# Fitting a nanobody to a Klebsiella LysR regulator

The target was a LysR family transcriptional regulator from Klebsiella pneumoniae, possibly just one domain of it. The site lay across several helices and neighboring loops, mixing hydrophobic side chains with charged ones. All structures and binding effects described here were computed from a model's assessment of the interface, and none was measured.

Target sequence: MREELDFKSLRFFSALYRLGNVSPAADALDISQPTGSLLLKKLRDHFADPLFVRVGQRMIPTPRADAIAPHHLDSSPACR

Starting nanobody: QVQLVESGGGSAQPGGSLRLSCAVSGSGFTPLLMGWFRQAPGKQRELVARISRSGSHKNYADSVKGRFTISRDNGWNTVYLQSNSLKPEDSAVYYCNVHTLPDGTFYIDDYWGQGTQVTVSS

Residues are numbered sequentially along each chain, without an antibody numbering scheme.

All three of the nanobody's binding loops met the target. In CDR1, Leu33 rested against target Leu19, Asp27 and Ala28. CDR2 hydrogen-bonded to target Asp30, while CDR3 ran along target Leu10 to Leu19 and formed salt bridges with Arg18 there. Each variant was built on the working design, the best one up to that point.

## CDR2 and the CDR3 aromatics

Carrying arginine in place of Ser52, isoleucine in place of Ser54 and asparagine in place of Phe106, the nanobody was predicted to bind far more weakly than the starting design. Both serines had hydrogen-bonded to target Asp30, and the phenylalanine had covered target Leu10 and Arg11. The variant could not be placed reliably, and any of the three changes could have been responsible.

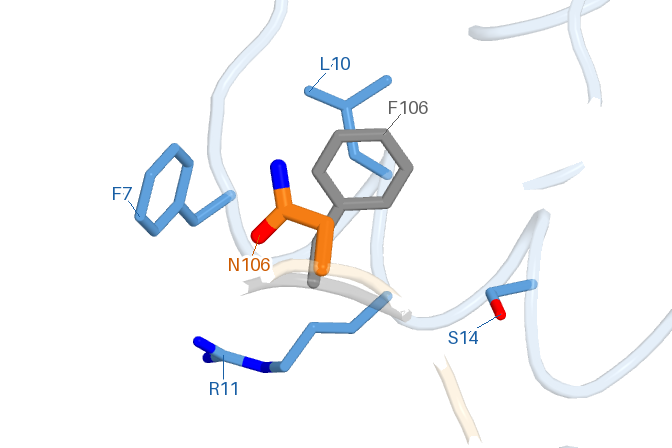
Asparagine in place of Phe106, overlaid on the earlier pose near target Leu10 and Arg11, with the old side chain gray, the new one orange and target residues blue. The close-ups each come from a single predicted structure, whose polar contacts are dashed; a bond that most other predictions lack is treated as absent in the text.

With lysine in place of His57 and tyrosines in place of His99 and Phe106, the modelled association was favored over the start. Lys57 kept contact with target Asp27 but left Asp30. Tyr99 stayed against target Leu19, and Tyr106 against target Leu10 and Arg11. Lysine plausibly suited its acidic surroundings, though no substitution was isolated. This became the working design.

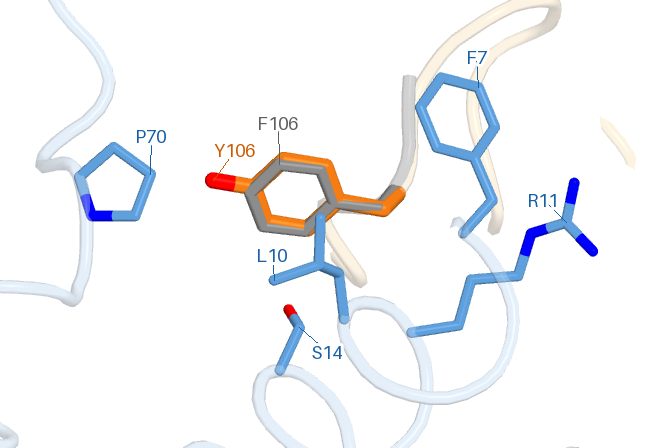
Tyrosine in place of Phe106, near target Phe7, Leu10, Arg11 and Ser14.

## Side chains facing the helices

I'd call tyrosine in place of Leu33 a heavy loser for predicted binding. The leucine had nestled among target Leu19, Asp27 and Ala28, and the variant had no dependable pose. A long, rigid ring may have been too much for that space.

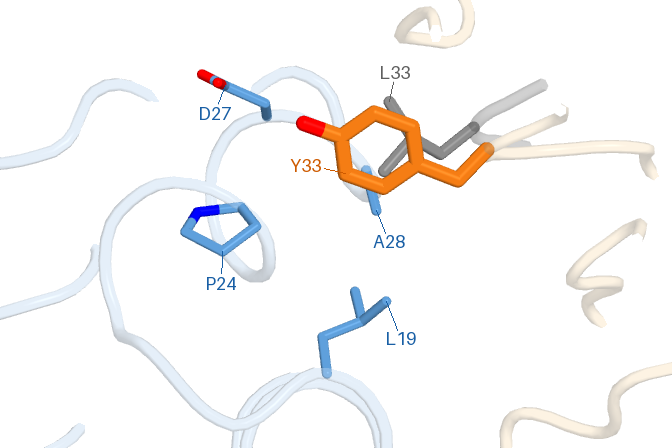
Tyrosine in place of Leu33, near target Leu19, Asp27 and Ala28.

With tyrosine in place of Ile108, computed binding was severely impaired. The isoleucine had lain against target Ser14 and Ala15, with backbone hydrogen bonds linking it to target Ser14 and Arg18. No convincing complex emerged, perhaps because the ring prevented the close approach those bonds require.

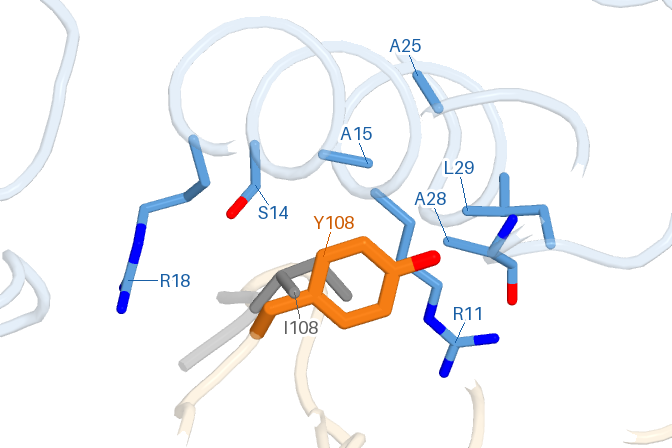
Tyrosine in place of Ile108, near target Ser14, Ala15 and Arg18.

After methionine went in place of Tyr106, the nanobody was expected to hold on more loosely than the working design. Methionine still reached target Leu10 but lost Arg11, suggesting that a flat ring spanned the pair better than a flexible chain.

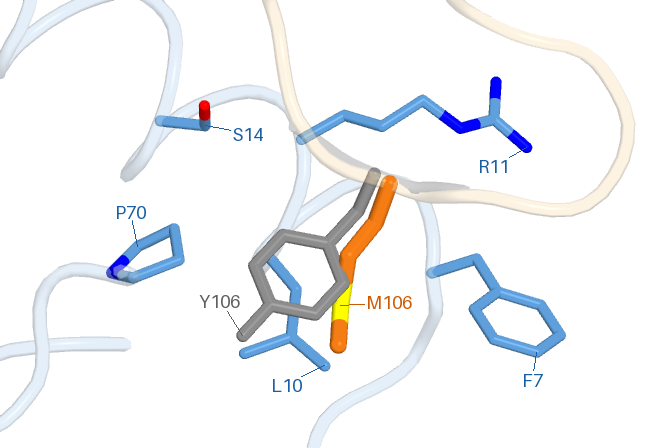
Methionine in place of Tyr106, near target Leu10 and Arg11.

## The rim of the interface

Carrying phenylalanine in place of Pro102, the nanobody formed a stronger predicted interaction, and the substitution was kept. Neither residue touched the target consistently, but binder Tyr106 gained a backbone hydrogen bond with target Ser14. Removing proline's backbone constraint may have let CDR3 settle differently.

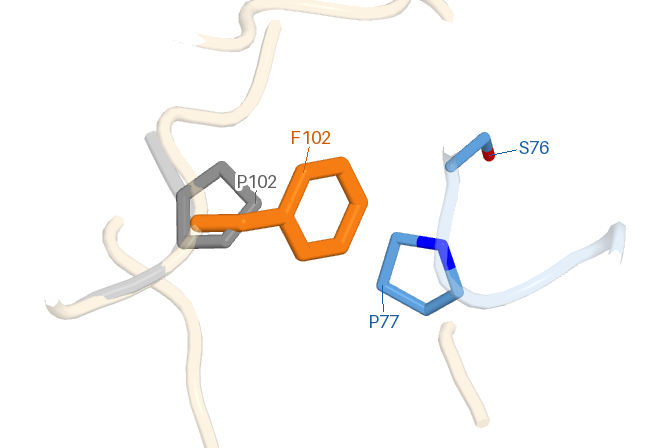
Phenylalanine in place of Pro102, near target Ser76 and Pro77.

With lysine in place of Ser56, the modelled association was on par with the working design, which stayed as it was. The serine had by now only grazed target Asp30, and the lysine found no lasting partner despite its complementary charge. Binder Tyr106 lost a contact with target Phe7 at no evident cost.

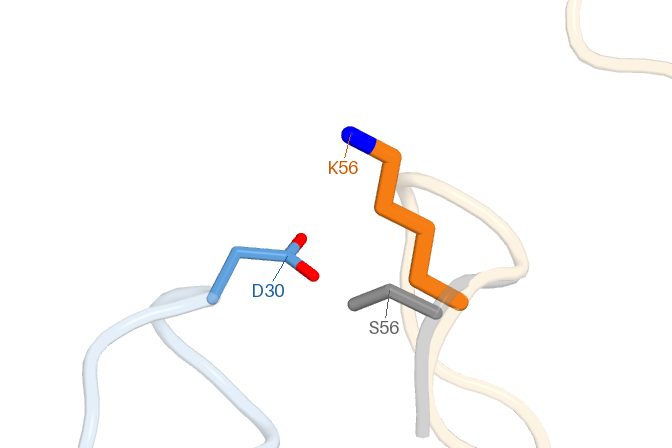
Lysine in place of Ser56, near target Asp30.

## Hydrophobic contacts and the acidic end of CDR3

I'd call the combination of lysine in place of Leu33, tryptophan in place of Tyr106 and asparagine in place of Asp110 a large predicted loss. Leu33 had sat against target Leu19 and Ala28, and Tyr106 against target Phe7 and Leu10, while Asp110 only brushed target Arg18. Putting a charge in the leucine's hydrophobic niche was a plausible cause, but there was no trustworthy pose to check.

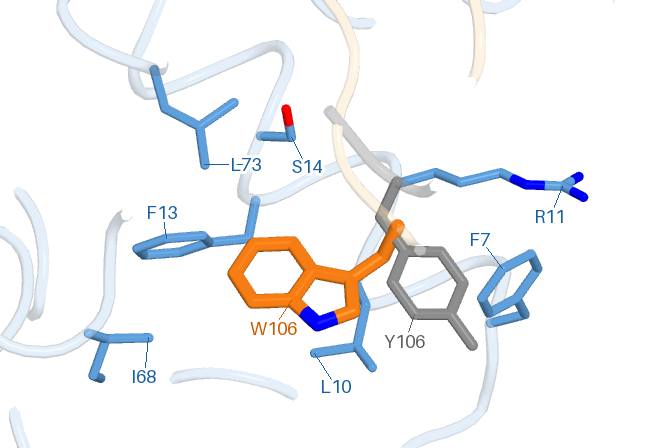
Tryptophan in place of Tyr106, near target Phe7, Leu10 and Ser14.

With isoleucine in place of Tyr106, arginine in place of Asp109 and tyrosine in place of Asp110, predicted binding was badly impaired. The variant gave up the ring beside target Leu10 and turned the salt-bridge partner of target Arg18 into a like charge. Repulsion may have contributed, although the new contacts could not be determined.

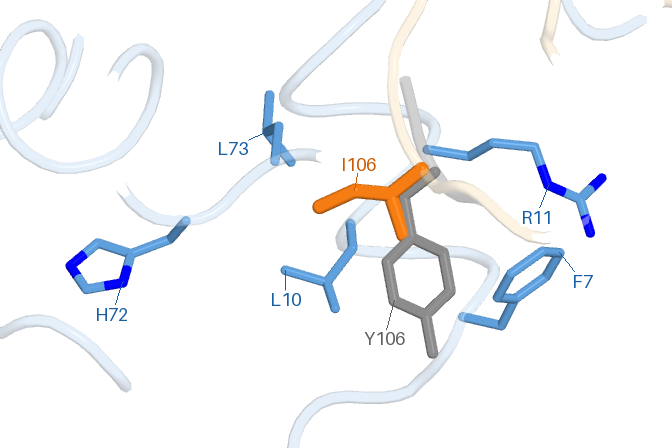
Isoleucine in place of Tyr106, overlaid on the earlier pose near target Phe7, Leu10 and Arg11.

## Along CDR2 and CDR3

After valine went in place of Thr100, the modelled grip was about as tight as before. Neither side chain engaged the target steadily, and the working design kept its threonine.

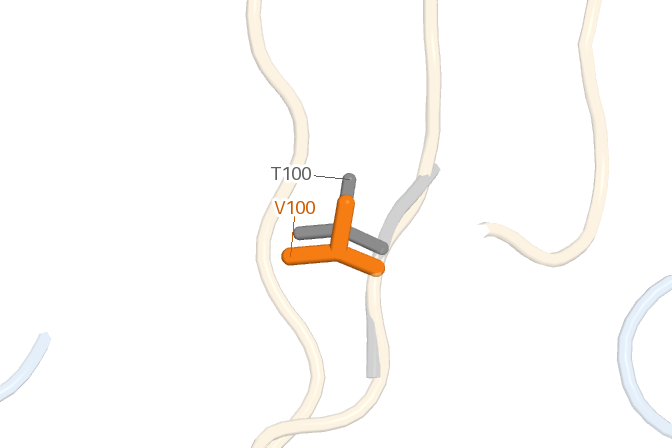
Valine in place of Thr100, with no target residue close enough to draw.

Carrying lysine in place of Ser52, threonine in place of Ser56 and valine in place of Tyr107, the nanobody formed a far weaker predicted interaction. At target Asp30, Lys52 replaced a hydrogen bond with a salt bridge, but Ser54 lost its backbone hydrogen bond and Thr56 made no stable contact. The pose shifted: Val107 met target Pro70 and His71 instead of Leu73, and other CDR3 residues picked up contacts along that stretch. These additions apparently failed to make up for the disturbed fit.

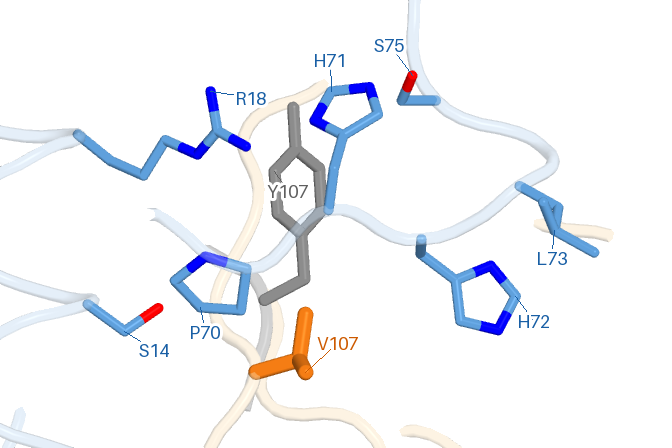
Valine in place of Tyr107, near target Pro70, His71 and Leu73.

With isoleucine in place of Lys58, the computed association was level with the working design, which was retained. Neither residue had a regular target partner, and an added contact between binder Tyr107 and target Pro70 brought no clear benefit.

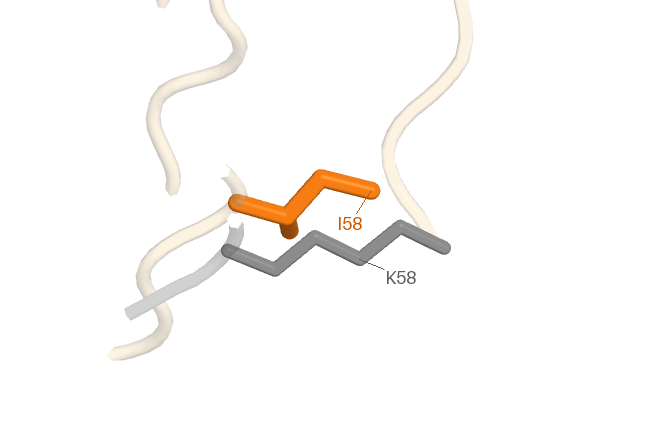
Isoleucine in place of Lys58, with no target residue close enough to draw.

I'd call arginine in place of Lys57, isoleucine in place of Thr100 and proline in place of Phe102 a losing set for predicted binding. Arginine preserved the salt bridge that Lys57 now made with target Asp27 and added a hydrogen bond to the backbone of target Ile31. However, target Arg18 lost its packing against binder Tyr99 and its backbone hydrogen bond with binder Ile108. Restoring proline may have unsettled CDR3, consistent with the earlier gain on removing it.

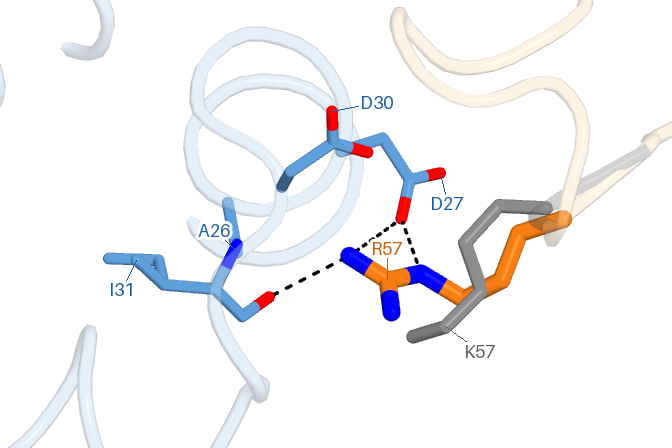
Arginine in place of Lys57, near target Asp27, Asp30 and Ile31.

With tyrosine in place of Asn59, methionine in place of Tyr99 and tryptophan in place of Phe102, computed binding was sharply impaired. Position 59 lost a glancing touch on target Asp27, Met99 kept the contacts with target Arg18 and Leu19, and position 102 still had no steady partner. CDR3 even gained contacts with target Pro70 and His72, so the contacts did not explain the drop.

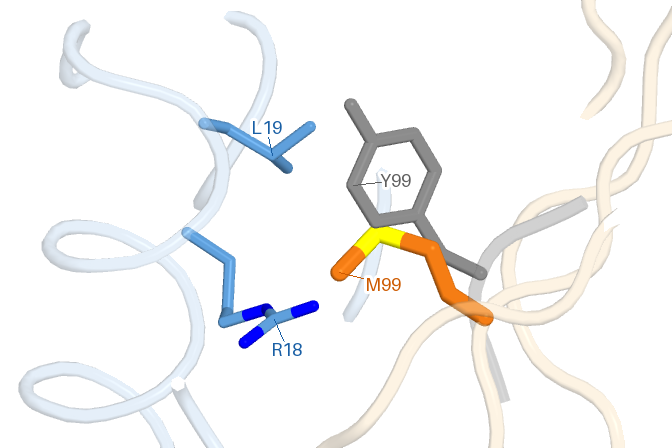
Methionine in place of Tyr99, near target Arg18 and Leu19.

Given tryptophan in place of Tyr99, lysine in place of Tyr106 and phenylalanine in place of Tyr107, the nanobody was expected to hold on far more loosely. The tyrosines had covered target Arg18 and Leu19, Phe7 and Leu10, and Leu73, respectively. Lysine seemed a poor match for a hydrophobic patch, but the pose was uncertain and the three effects inseparable.

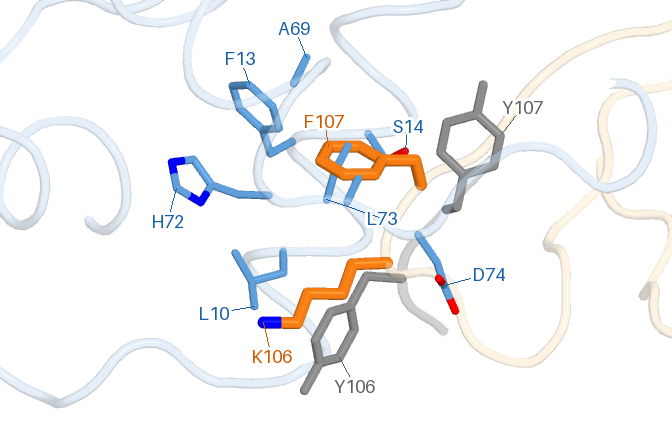
Phenylalanine in place of Tyr107 and lysine in place of Tyr106, overlaid on the earlier pose near target Leu10, Ser14 and Leu73.

Carrying lysine in place of Arg50, the nanobody formed a much weaker modelled interaction. The arginine had only skimmed target Leu19 and Pro24, and lysine held neither. Binder Leu33 also lost target Asp27, and binder Tyr106 lost target Phe7, while it and Tyr107 gained target Pro70. Since charge was conserved, arginine's reach or shape may have supported the neighboring contacts.

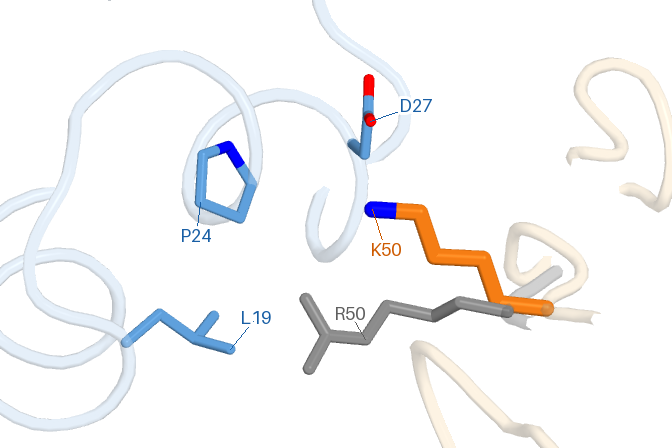
Lysine in place of Arg50, near target Leu19, Pro24 and Asp27.

With tyrosine in place of Phe102, the predicted association matched the working design, so phenylalanine stayed. Tyrosine reached target Pro77, and binder Lys57 gained a hydrogen bond to the backbone of target Ile31, without a net advantage.

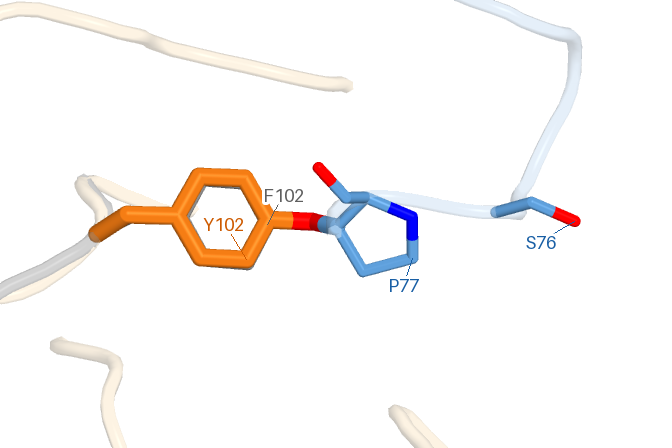
Tyrosine in place of Phe102, near target Ser76 and Pro77.

I'd call isoleucine in place of Lys58, valine in place of Thr100 and glycine in place of Asp110 a winning set for predicted binding, and all three entered the working design. None of the new residues contacted the target steadily, and Asp110's faint touch on target Arg18 disappeared, leaving the gain unexplained by contacts. The first two had been neutral alone, which pointed to either the glycine or a combined effect.

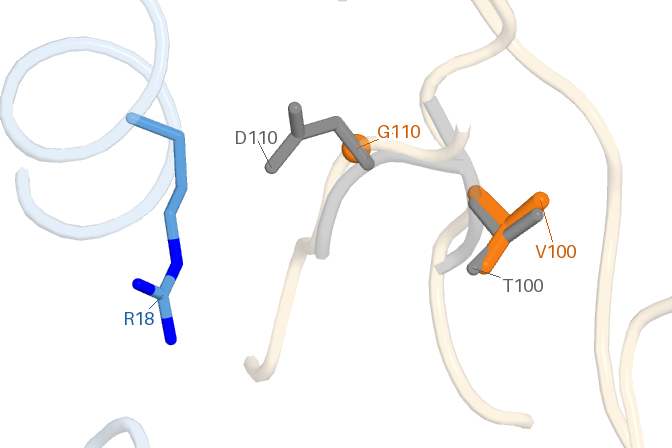
Glycine in place of Asp110 and valine in place of Thr100, shown with target Arg18.

## Where CDR1 meets CDR2

With lysine in place of Leu33, phenylalanine in place of Ser52 and lysine in place of Arg53, computed binding was greatly impaired. Leu33 had fitted against target Leu19, Asp27 and Ala28, and Ser52 had hydrogen-bonded to target Asp30, which Arg53 scarcely reached. No reliable pose emerged, possibly because both a hydrophobic and a polar contact had been given mismatched chemistry.

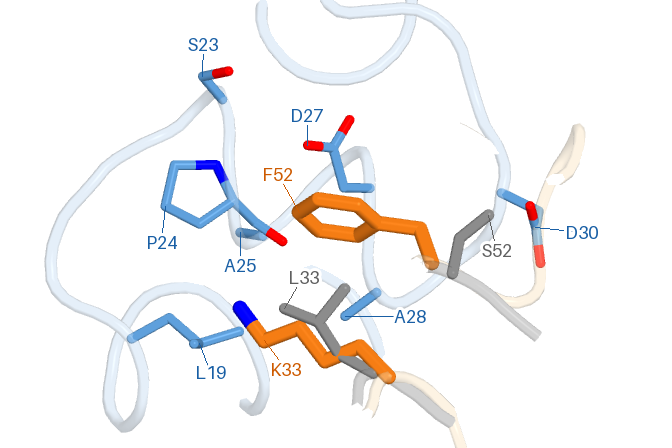
Lysine in place of Leu33 and phenylalanine in place of Ser52, overlaid on the earlier pose near target Leu19, Asp27, Ala28 and Asp30.

## The whole interface

The best design carried Lys57, Ile58, Tyr99, Val100, Phe102, Tyr106 and Gly110. It was predicted to bind far better than the start, with a confidently modelled interface.

Final nanobody: QVQLVESGGGSAQPGGSLRLSCAVSGSGFTPLLMGWFRQAPGKQRELVARISRSGSKINYADSVKGRFTISRDNGWNTVYLQSNSLKPEDSAVYYCNVYVLFDGTYYIDGYWGQGTQVTVSS

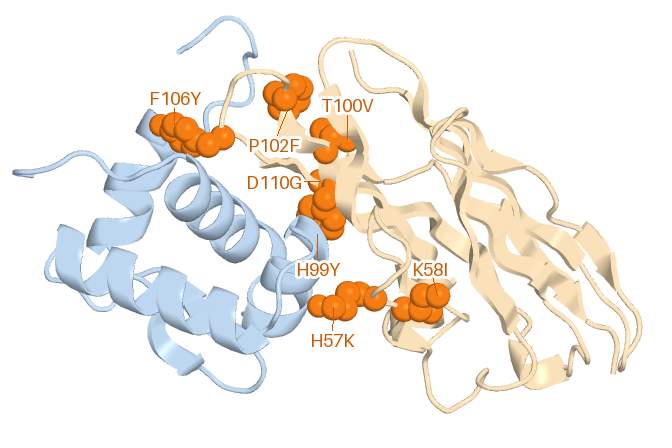
The final complex, with the target pale blue, the nanobody pale orange and side chains that differ from the start as orange spheres.

Against the target's helices, the predictions favored aliphatic side chains at binder positions 33 and 108, with leucine beside target Leu19 and Ala28 and isoleucine beside target Ser14 and Ala15. They also favored designs with Tyr106 across target Leu10 and Arg11, and Tyr99 across target Arg18 and Leu19. For polar contacts, the preferred design offered small hydrogen-bond donors, Ser52 and Ser54, to target Asp30, a positive Lys57 to target Asp27 and a negative Asp109 to target Arg18.

Among single substitutions, the predictions argued against tyrosine at binder position 33 or 108, methionine at 106 and lysine in place of Arg50. Combined substitutions warned, less directly, against bulk at 52 and 54 and positive charge at 33, 106 or 109. Extra contacts with target Pro70 through Pro77 brought no predicted gain. The models favored keeping the central contacts intact while adjusting nearby loop residues, even ones with no steady hold on the target.